On one face of this target, a DUF6438 domain-containing protein from Cytophagia, an arginine sits in a loop with a tyrosine beside it and another a little further along. An aspartate, a phenylalanine and a strand glutamate lie nearby. The binder is a helical minibinder of 85 residues. All structures and outcomes here are computational predictions, and none has been checked by experiment.

Target sequence: MKKASIILMVLFFGCKAAQVNTEDARVVYMKKTPCMGTCPNYDISIFSNGNVVLNAREHVGMEGTFNAKLTDDQFASLMEAFESNDFFSYRDSYKSNKTDLPTTTISFKQDGEEKTIVDYDGAPQSLKDLEQKVDDLLELLDWKPVK

Starting binder: NDEANLNPEEREELEMFVRMVERLLRKTGAAENPAGRAVFVEKIAAKLRKLSPDLRRIHLRALRRTLRQNGVSDSLYDEVARAAQ

A model of the two together, with the target as the first chain:
Amino acid sequence: MKKASIILMVLFFGCKAAQVNTEDARVVYMKKTPCMGTCPNYDISIFSNGNVVLNAREHVGMEGTFNAKLTDDQFASLMEAFESNDFFSYRDSYKSNKTDLPTTTISFKQDGEEKTIVDYDGAPQSLKDLEQKVDDLLELLDWKPVK
Amino acid sequence: NDEANLNPEEREELEMFVRMVERLLRKTGAAENPAGRAVFVEKIAAKLRKLSPDLRRIHLRALRRTLRQNGVSDSLYDEVARAAQ
């Protein structure tokens, strides 16, 4: 009675103590939705420690959940791009009366501020370039499936 | 009046610039805080230096107007204008 209960509890609880540091924050998020056609459908999350999570749904060339890691230089370049584009000064949304375009949702968090932009149509080219820089990570990073 | 001739992209960028000025005034406390003033001047001047001379002139006019609307003395405008050269 003593031996079986003690051994079972100690072995299983000890293995779960090695959890990931929860102080890492998501600093960049982007989601793309379907359009009429073959628009990529995914979301990507970039954390303050340079970890990246991709949820690939359609037309990405991969499907499922993947991890990657930015180099320090890639992370610094991305942060500089958001800062130099004055991300917090964009409108909260860019819309039109057009139909069948994809929607890009993009978020940035810095210094206790977080902003989310819903970009359907008519965004400044600087915002489109920033969205493209995030999208380019799909081809640049070494993606590993999450189990 | 140069603002009336801006294309839609240039107009949106000018409106973004005005929002940046107002946001930075609040965040830095530039009207009241000498350290915040220095941060404000460098960030706005760096933005202005990237513009063509014609767009810079339009943005400087908008800067002056925005600062006055917020009760800020022309001395802050003058400091930014010097740094933006």

The binder initially lays its first helix across the site. Its Glu12 meets the target's Arg91 and Tyr94, its Met16 rests on Tyr90, and its Arg19 hydrogen-bonds to the backbone of Ser89. Further along, binder Met20 touches the target's Asp86, Arg23 lies against Phe88, and both Arg23 and Lys27 pair with Glu113. From the second helix, Lys47 forms a salt bridge to the target's Asp86.

A script chooses the replacements, and each mutant is compared with its parent, the best design so far.

## Mutant 1: positions 19 and 27

R19K/K27W scores far below the parent, and the model cannot place the binder reliably. In the parent, Arg19 bonds to the target's Ser89 backbone and Lys27 pairs with its Glu113. Lysine offers fewer hydrogen-bond donors than arginine, while tryptophan puts a bulky, uncharged ring beside an acid. Either could be responsible.

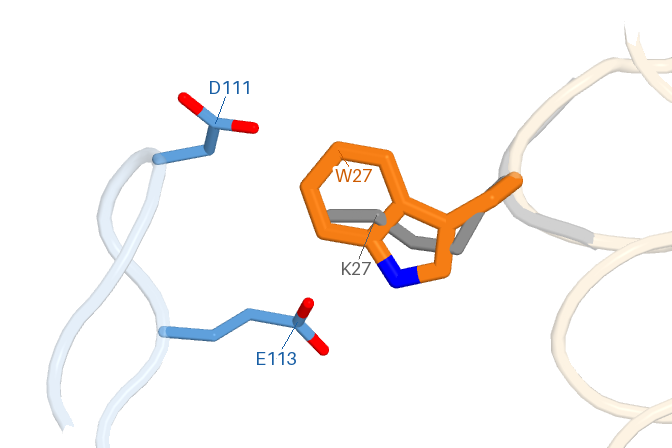
K27W overlaid on the parent's pose near the target's Asp111 and Glu113, with the old side chain gray, the new one orange and target residues blue. Here and below, any dashes link polar atoms that lie close in one sampled model; the description keeps to bonds found in a majority of the models.

## Mutant 2: position 13

With E13R, predicted binding is essentially unchanged. Neither glutamate nor arginine makes a lasting contact with the target from this spot on the first helix. Elsewhere, binder Met16 picks up the target's Ser89 and binder Lys47 reaches the Ser84 backbone, to no net benefit. The parent stays.

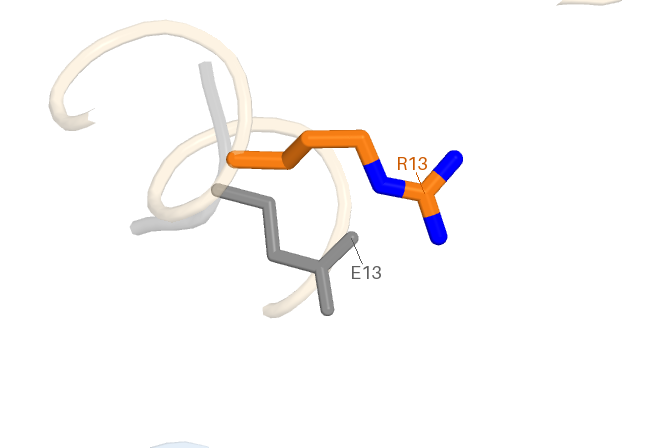
E13R, with no target residue close enough to draw.

## Mutant 3: positions 23 and 27

R23F/K27Y brings a large predicted loss, leaving no dependable docking arrangement. Aromatic rings might seem good company for the target's Phe88, but they replace both binder residues that pair with its Glu113. Removing these positive charges plausibly hurts, as may the added bulk, though the two replacements cannot be separated.

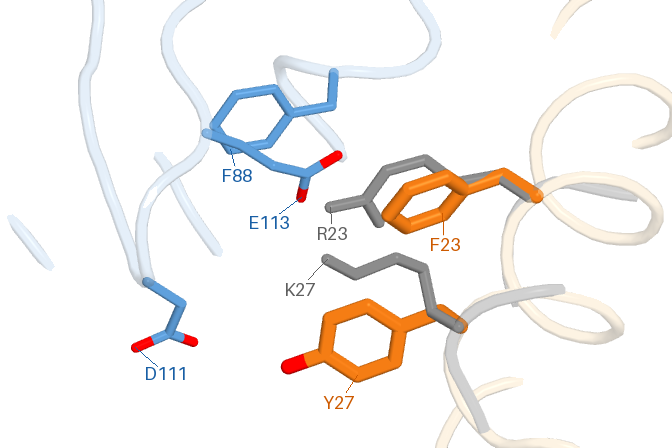
R23F/K27Y overlaid on the parent's pose, with the target's Phe88, Asp111 and Glu113.

## Mutant 4: position 16

M16R improves the modelled interface. Methionine simply lies against the target's Tyr90. Arginine keeps that contact, also rests on Ser89, and hydrogen-bonds to Ser89 and the backbone of Asn85 and Asp86. Its long stem can stand in for methionine while its tip donates to oxygens that methionine cannot use, which probably explains the gain. This mutant becomes the parent.

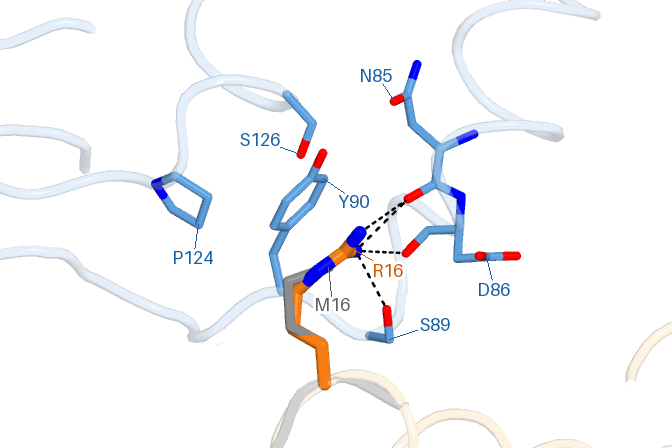
M16R among the target's Asn85, Asp86, Ser89 and Tyr90.

## Mutant 5: position 13

On the new parent, E13R scores about level. Binder Glu13 only grazes the target's Pro124 and Ser126, and arginine finds no stable partner. Binder Met20 also comes away from the target's Asp86, at no apparent cost. The replacement is not kept.

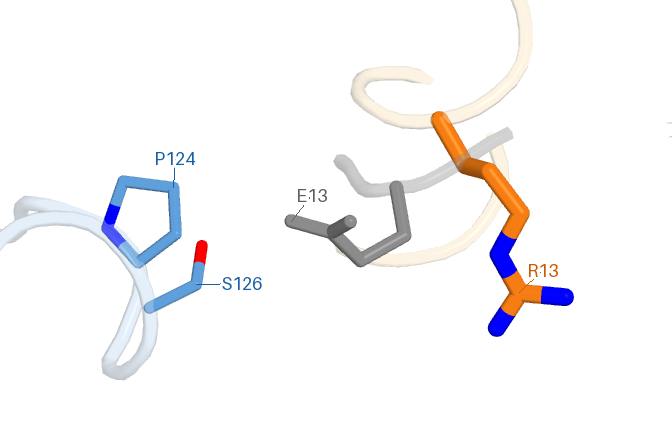
E13R near the target's Pro124 and Ser126.

## Mutant 6: positions 19 and 47

R19V/K47E reduces predicted binding. Valine removes a positive charge from near the target's Arg91, but it can only lean on Ser89, where Arg19 made a backbone hydrogen bond. On the second helix, glutamate gives up Lys47's links to the target's Asp86 and Ser84 backbone. The lost polar contacts seem to outweigh any relief from repulsion.

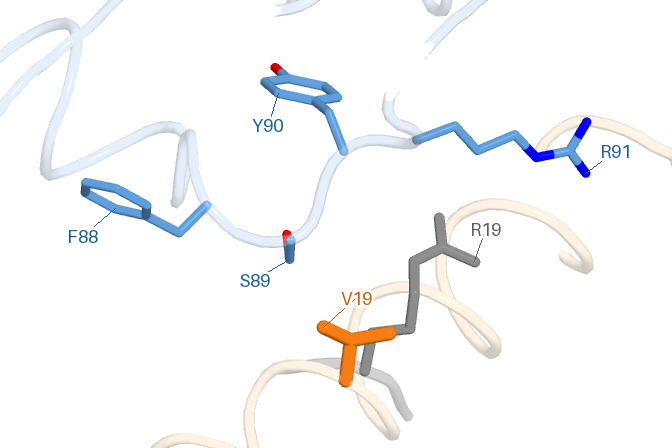
R19V beside the target's Phe88, Ser89, Tyr90 and Arg91.

## Mutant 7: position 20

M20T yields a predicted gain. Methionine presses against the target's Asp86, whereas threonine only brushes Asp86 and Ser89. No new bond accounts for the result. One reading is that a small polar residue suits this acidic spot better than a long greasy one, leaving room for the binder's Arg16 and Lys47. Thr20 joins Arg16 in the parent.

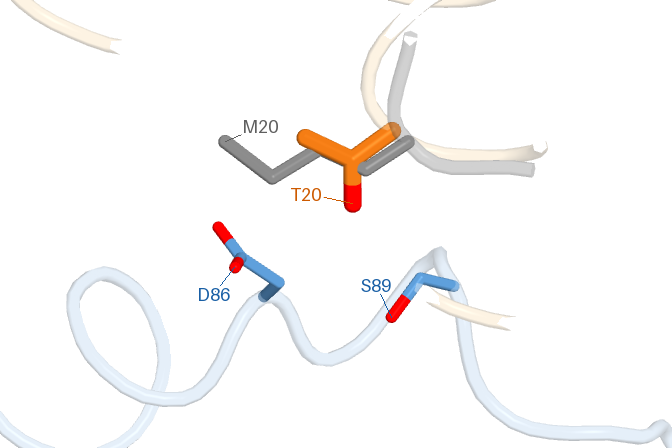
M20T next to the target's Asp86 and Ser89.

## Mutant 8: positions 15 and 16

Under E15D/R16A, the modelled interface deteriorates sharply. Aspartate, a carbon shorter than glutamate, hardly reaches the target's Arg91, and the salt bridge goes. Alanine still touches the target's Tyr90 but cannot make Arg16's hydrogen bonds to Asn85, Asp86 and Ser89.

The binder shifts, bringing its Glu13 onto the target's Pro124 and Ser126 and pulling its Lys47 off Asp86. Reach probably matters at both positions, although their shares of the loss are unknown.

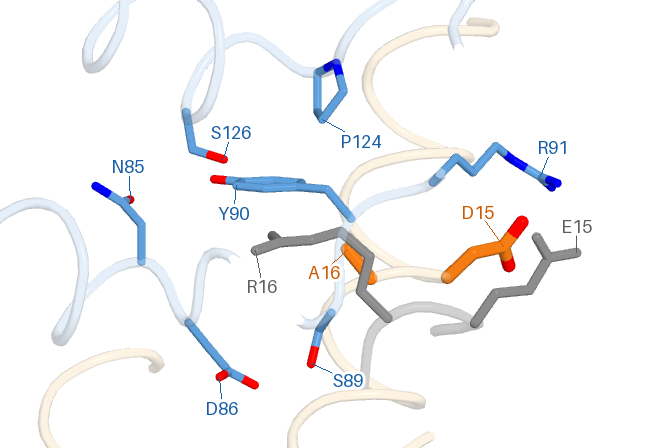
E15D/R16A with the target's Asn85, Asp86, Ser89, Tyr90 and Arg91.

## Mutant 9: position 23

R23N scores below the parent. Arginine does two jobs here, lying along the target's Phe88 and pairing with its Glu113. Short, neutral asparagine makes only glancing contact with Phe88 and Ser89.

Binder Arg26 takes up a salt bridge to the target's Glu113 and Thr20 settles against Asp86, while binder Glu12 leaves Pro124. The substitute bridge does not make up the difference, suggesting that position 23 needs length as well as charge.

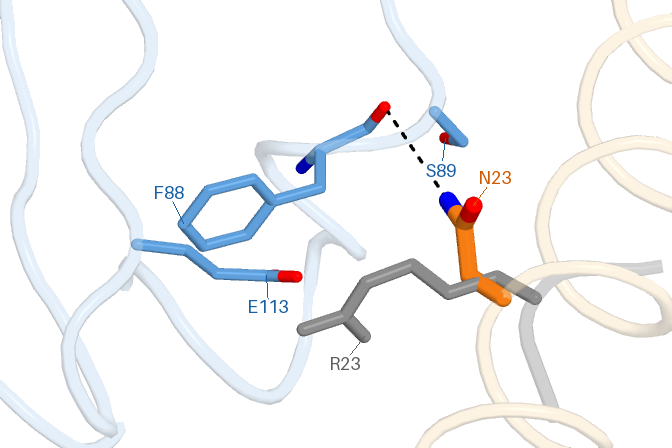
R23N facing the target's Phe88, Ser89 and Glu113.

## Mutant 10: positions 12 and 27

Predicted binding is improved by E12H/K27T. Histidine surrenders Glu12's salt bridge to the target's Arg91, but its ring nestles against Arg91, Tyr94 and Pro124 and keeps the hydrogen bond to Tyr94. Threonine drops the bridge that Lys27 makes to the target's Asp111 in this parent and has no regular partner.

Other binder residues gain contacts: Arg16 bonds to the target's Tyr90, Arg19 to that residue's backbone, and Arg26 pairs with Glu113. The ring's fit is an appealing explanation, but neither replacement can take the credit alone. Both are carried forward.

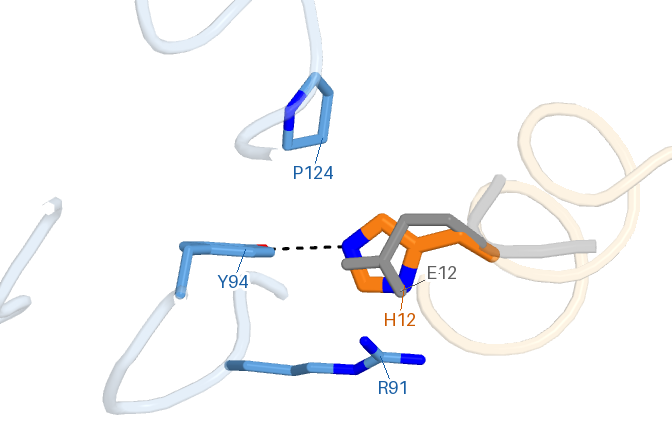
E12H against the target's Arg91, Tyr94 and Pro124.

## Mutant 11: position 20

T20R causes a large predicted loss. Where threonine barely meets the target, arginine lies against Asp86 and forms a salt bridge with it. Meanwhile, binder Arg16 trades its hydrogen bond to the target's Tyr90 for one to the Asp86 backbone.

With binder Arg16 and Lys47 already close by, another long, positive side chain may crowd the area. That would fit the earlier advantage of threonine over methionine.

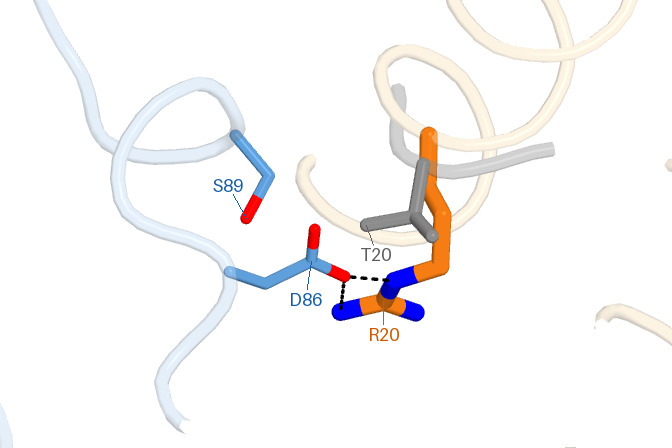
T20R beside the target's Asp86 and Ser89.

## Mutant 12: positions 20 and 32

T20R/E32R falls far below the parent. Arg20 again bridges to the target's Asp86, while binder position 32, in a loop, stays clear of the target with either side chain. Binder His12 leaves the target's Arg91 and Tyr94 for the Gly122 backbone. Since T20R alone is so costly, it is the likely cause, and the loop replacement does not rescue it.

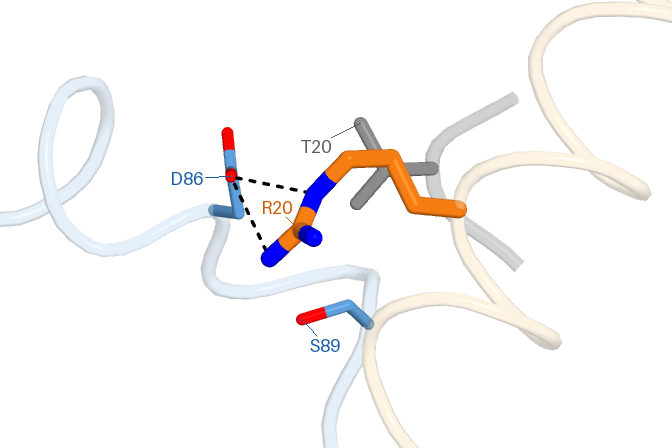
The T20R replacement of this pair, with the target's Asp86 and Ser89.

## Mutant 13: position 27

With T27L, the modelled interface deteriorates severely and no trustworthy pose remains. Binder Thr27 has no persistent target contact to lose, so the contacts do not explain this. Tryptophan and tyrosine here also appeared in mutants without a clear pose, hinting that large hydrophobic groups are unwelcome at this end of the helix.

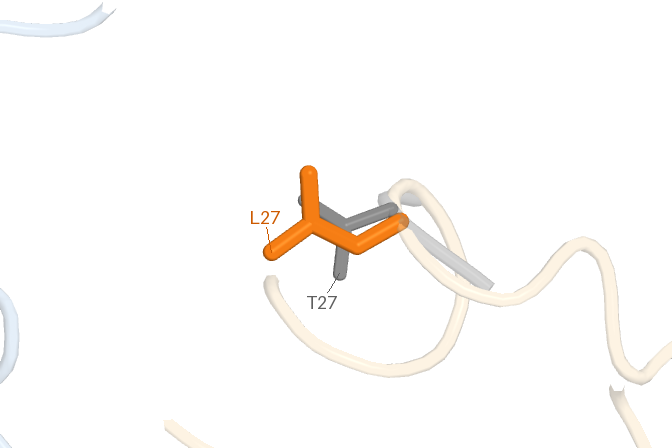
T27L, with no target residue within drawing range.

## Mutant 14: position 13

On this parent, E13R sharply reduces predicted binding, and the binder's placement becomes uncertain. Binder Glu13 merely skims the target's Pro124, which offers little explanation. The same replacement was neutral on earlier parents, so its effect appears to depend on the rest of the design.

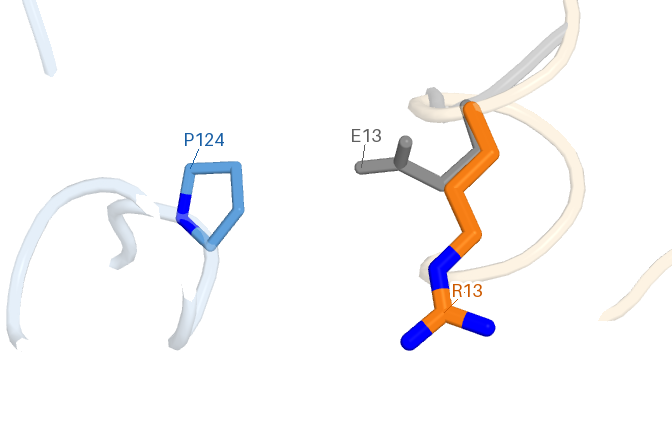
E13R overlaid on the parent's pose near the target's Pro124.

## Mutant 15: position 75

S75D leaves predicted binding about where it was. The position lies on the binder's fourth helix, where neither serine nor aspartate engages the target. An extra negative charge here seems to matter little, and the parent is retained.

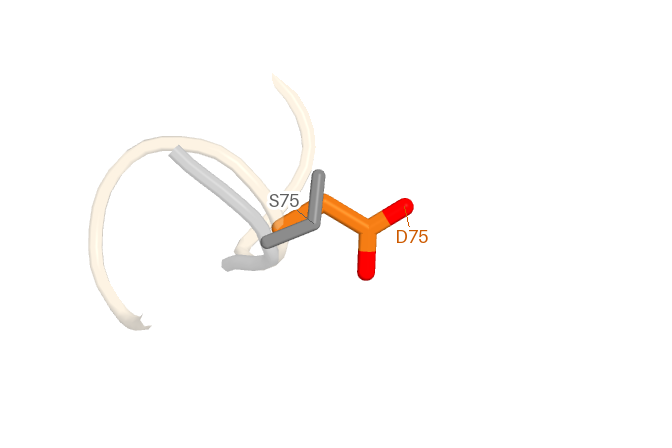
S75D, with no target residue near enough to show.

## Mutant 16: position 12

H12K scores well below the parent, a large predicted loss. Lysine still touches the target's Pro124 and bonds to the Gly122 backbone, but abandons histidine's contacts with Arg91 and Tyr94. Binder Glu9 and Glu13 gain contacts with the target's Gln125 and Ser126, while binder Arg16 loses its bond to Tyr90 and Arg26 its bridge to Glu113.

Glutamate and histidine both engage the target's Arg91 and Tyr94. Lysine may be repelled by that arginine, and it cannot accept a hydrogen bond from the tyrosine.

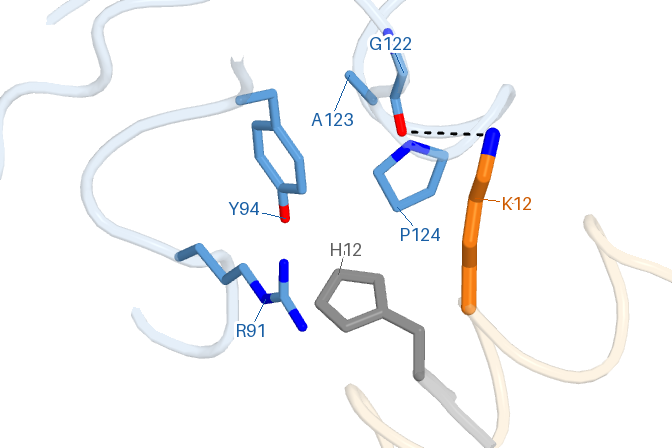
H12K among the target's Arg91, Tyr94, Gly122 and Pro124.

## Mutant 17: position 47

The modelled interface deteriorates drastically with K47E, and no convincing complex emerges. The replacement turns the binder's salt bridge with the target's Asp86 into a likely clash of negative charges. It also suggests that K47E contributed to the earlier loss alongside R19V.

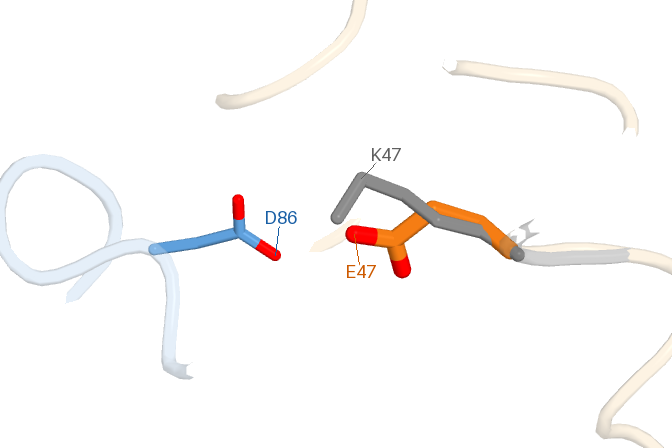
K47E overlaid on the parent's pose by the target's Asp86.

## Mutant 18: position 16

R16K gives a predicted loss. Lysine keeps the charge, the contact with the target's Ser89 and Tyr90, and the hydrogen bonds to Tyr90 and the Asn85 backbone. However, it exchanges the Ser89 bond for one to Ser126.

Binder His12 also comes off the target's Arg91 and Tyr94, as binder Glu9 moves onto Pro124 and Gln125. Arginine's broad, flat tip may hold the helix in a position that charge alone cannot maintain.

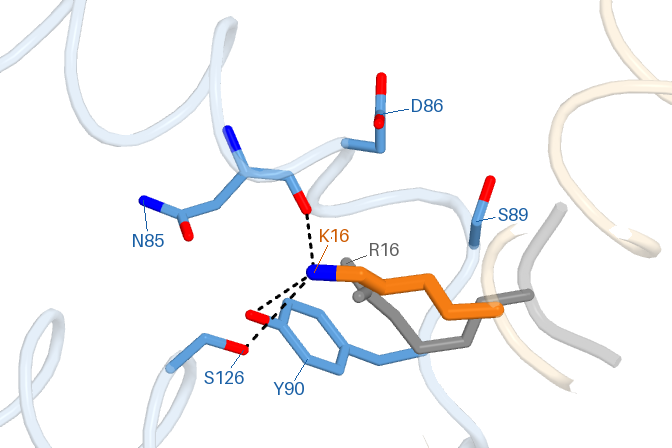
R16K with the target's Asn85, Ser89, Tyr90 and Ser126.

## Mutant 19: positions 26 and 47

R26I/K47I lands far below the parent, with no credible pose. In the parent, Arg26 pairs with the target's Glu113 and Lys47 with its Asp86. Isoleucine can do neither and would present a nonpolar surface to each acid. The lost salt bridges are a plausible cause, though their separate costs are unresolved.

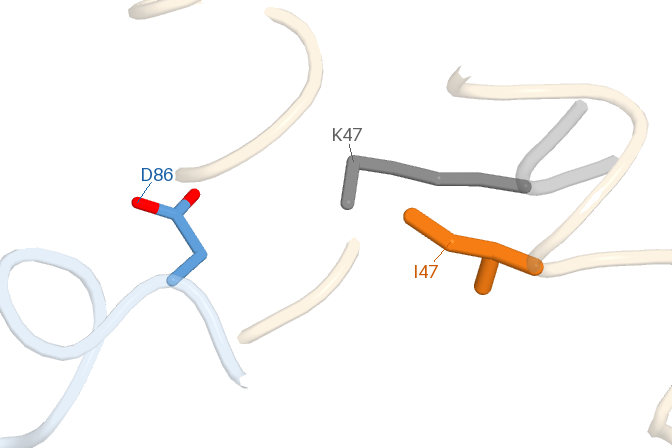
K47I near the target's Asp86.

## The best design and what the predictions favor

The best design is mutant 10, carrying E12H/M16R/M20T/K27T. It scores far above the starting binder, and its interface is predicted with confidence.

Its sequence: NDEANLNPEERHELERFVRTVERLLRTTGAAENPAGRAVFVEKIAAKLRKLSPDLRRIHLRALRRTLRQNGVSDSLYDEVARAAQ

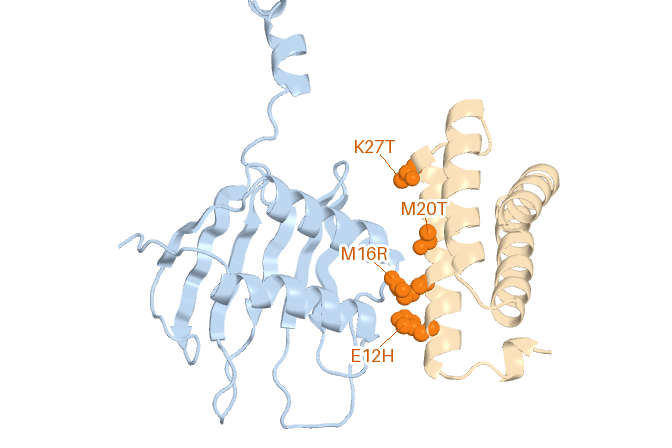
The whole complex, with the target pale blue, the binder pale orange and side chains that differ from the start as orange spheres.

The predictions favor a helix with long polar side chains, anchored by arginine at binder position 16. It lies on the target's Ser89 and Tyr90 and hydrogen-bonds to both and to the Asn85 backbone, outscoring methionine and lysine.

Around the target's Arg91, they favor histidine at binder position 12, which also fits against Tyr94 and Pro124, and glutamate at 15 to supply a salt bridge. Binder Arg19 rests on the target's Ser89 and Arg91 and bonds to the Tyr90 backbone. The evidence for positions 15 and 19, and for histidine over glutamate at 12, comes only from paired replacements.

The target's acids call for well-placed positive charges: binder Lys47 at Asp86, and Arg23 and Arg26 at Glu113, with Arg23 also covering Phe88. Binder positions 20 and 27 fare best with a small polar residue, threonine in both cases.

The predictions argue against lysine at binder position 12, a short side chain at 23, large hydrophobic residues at 27 and an acid at 47. They also warn against adding arginine at 13, or at 20, where even a new salt bridge comes with a large predicted loss.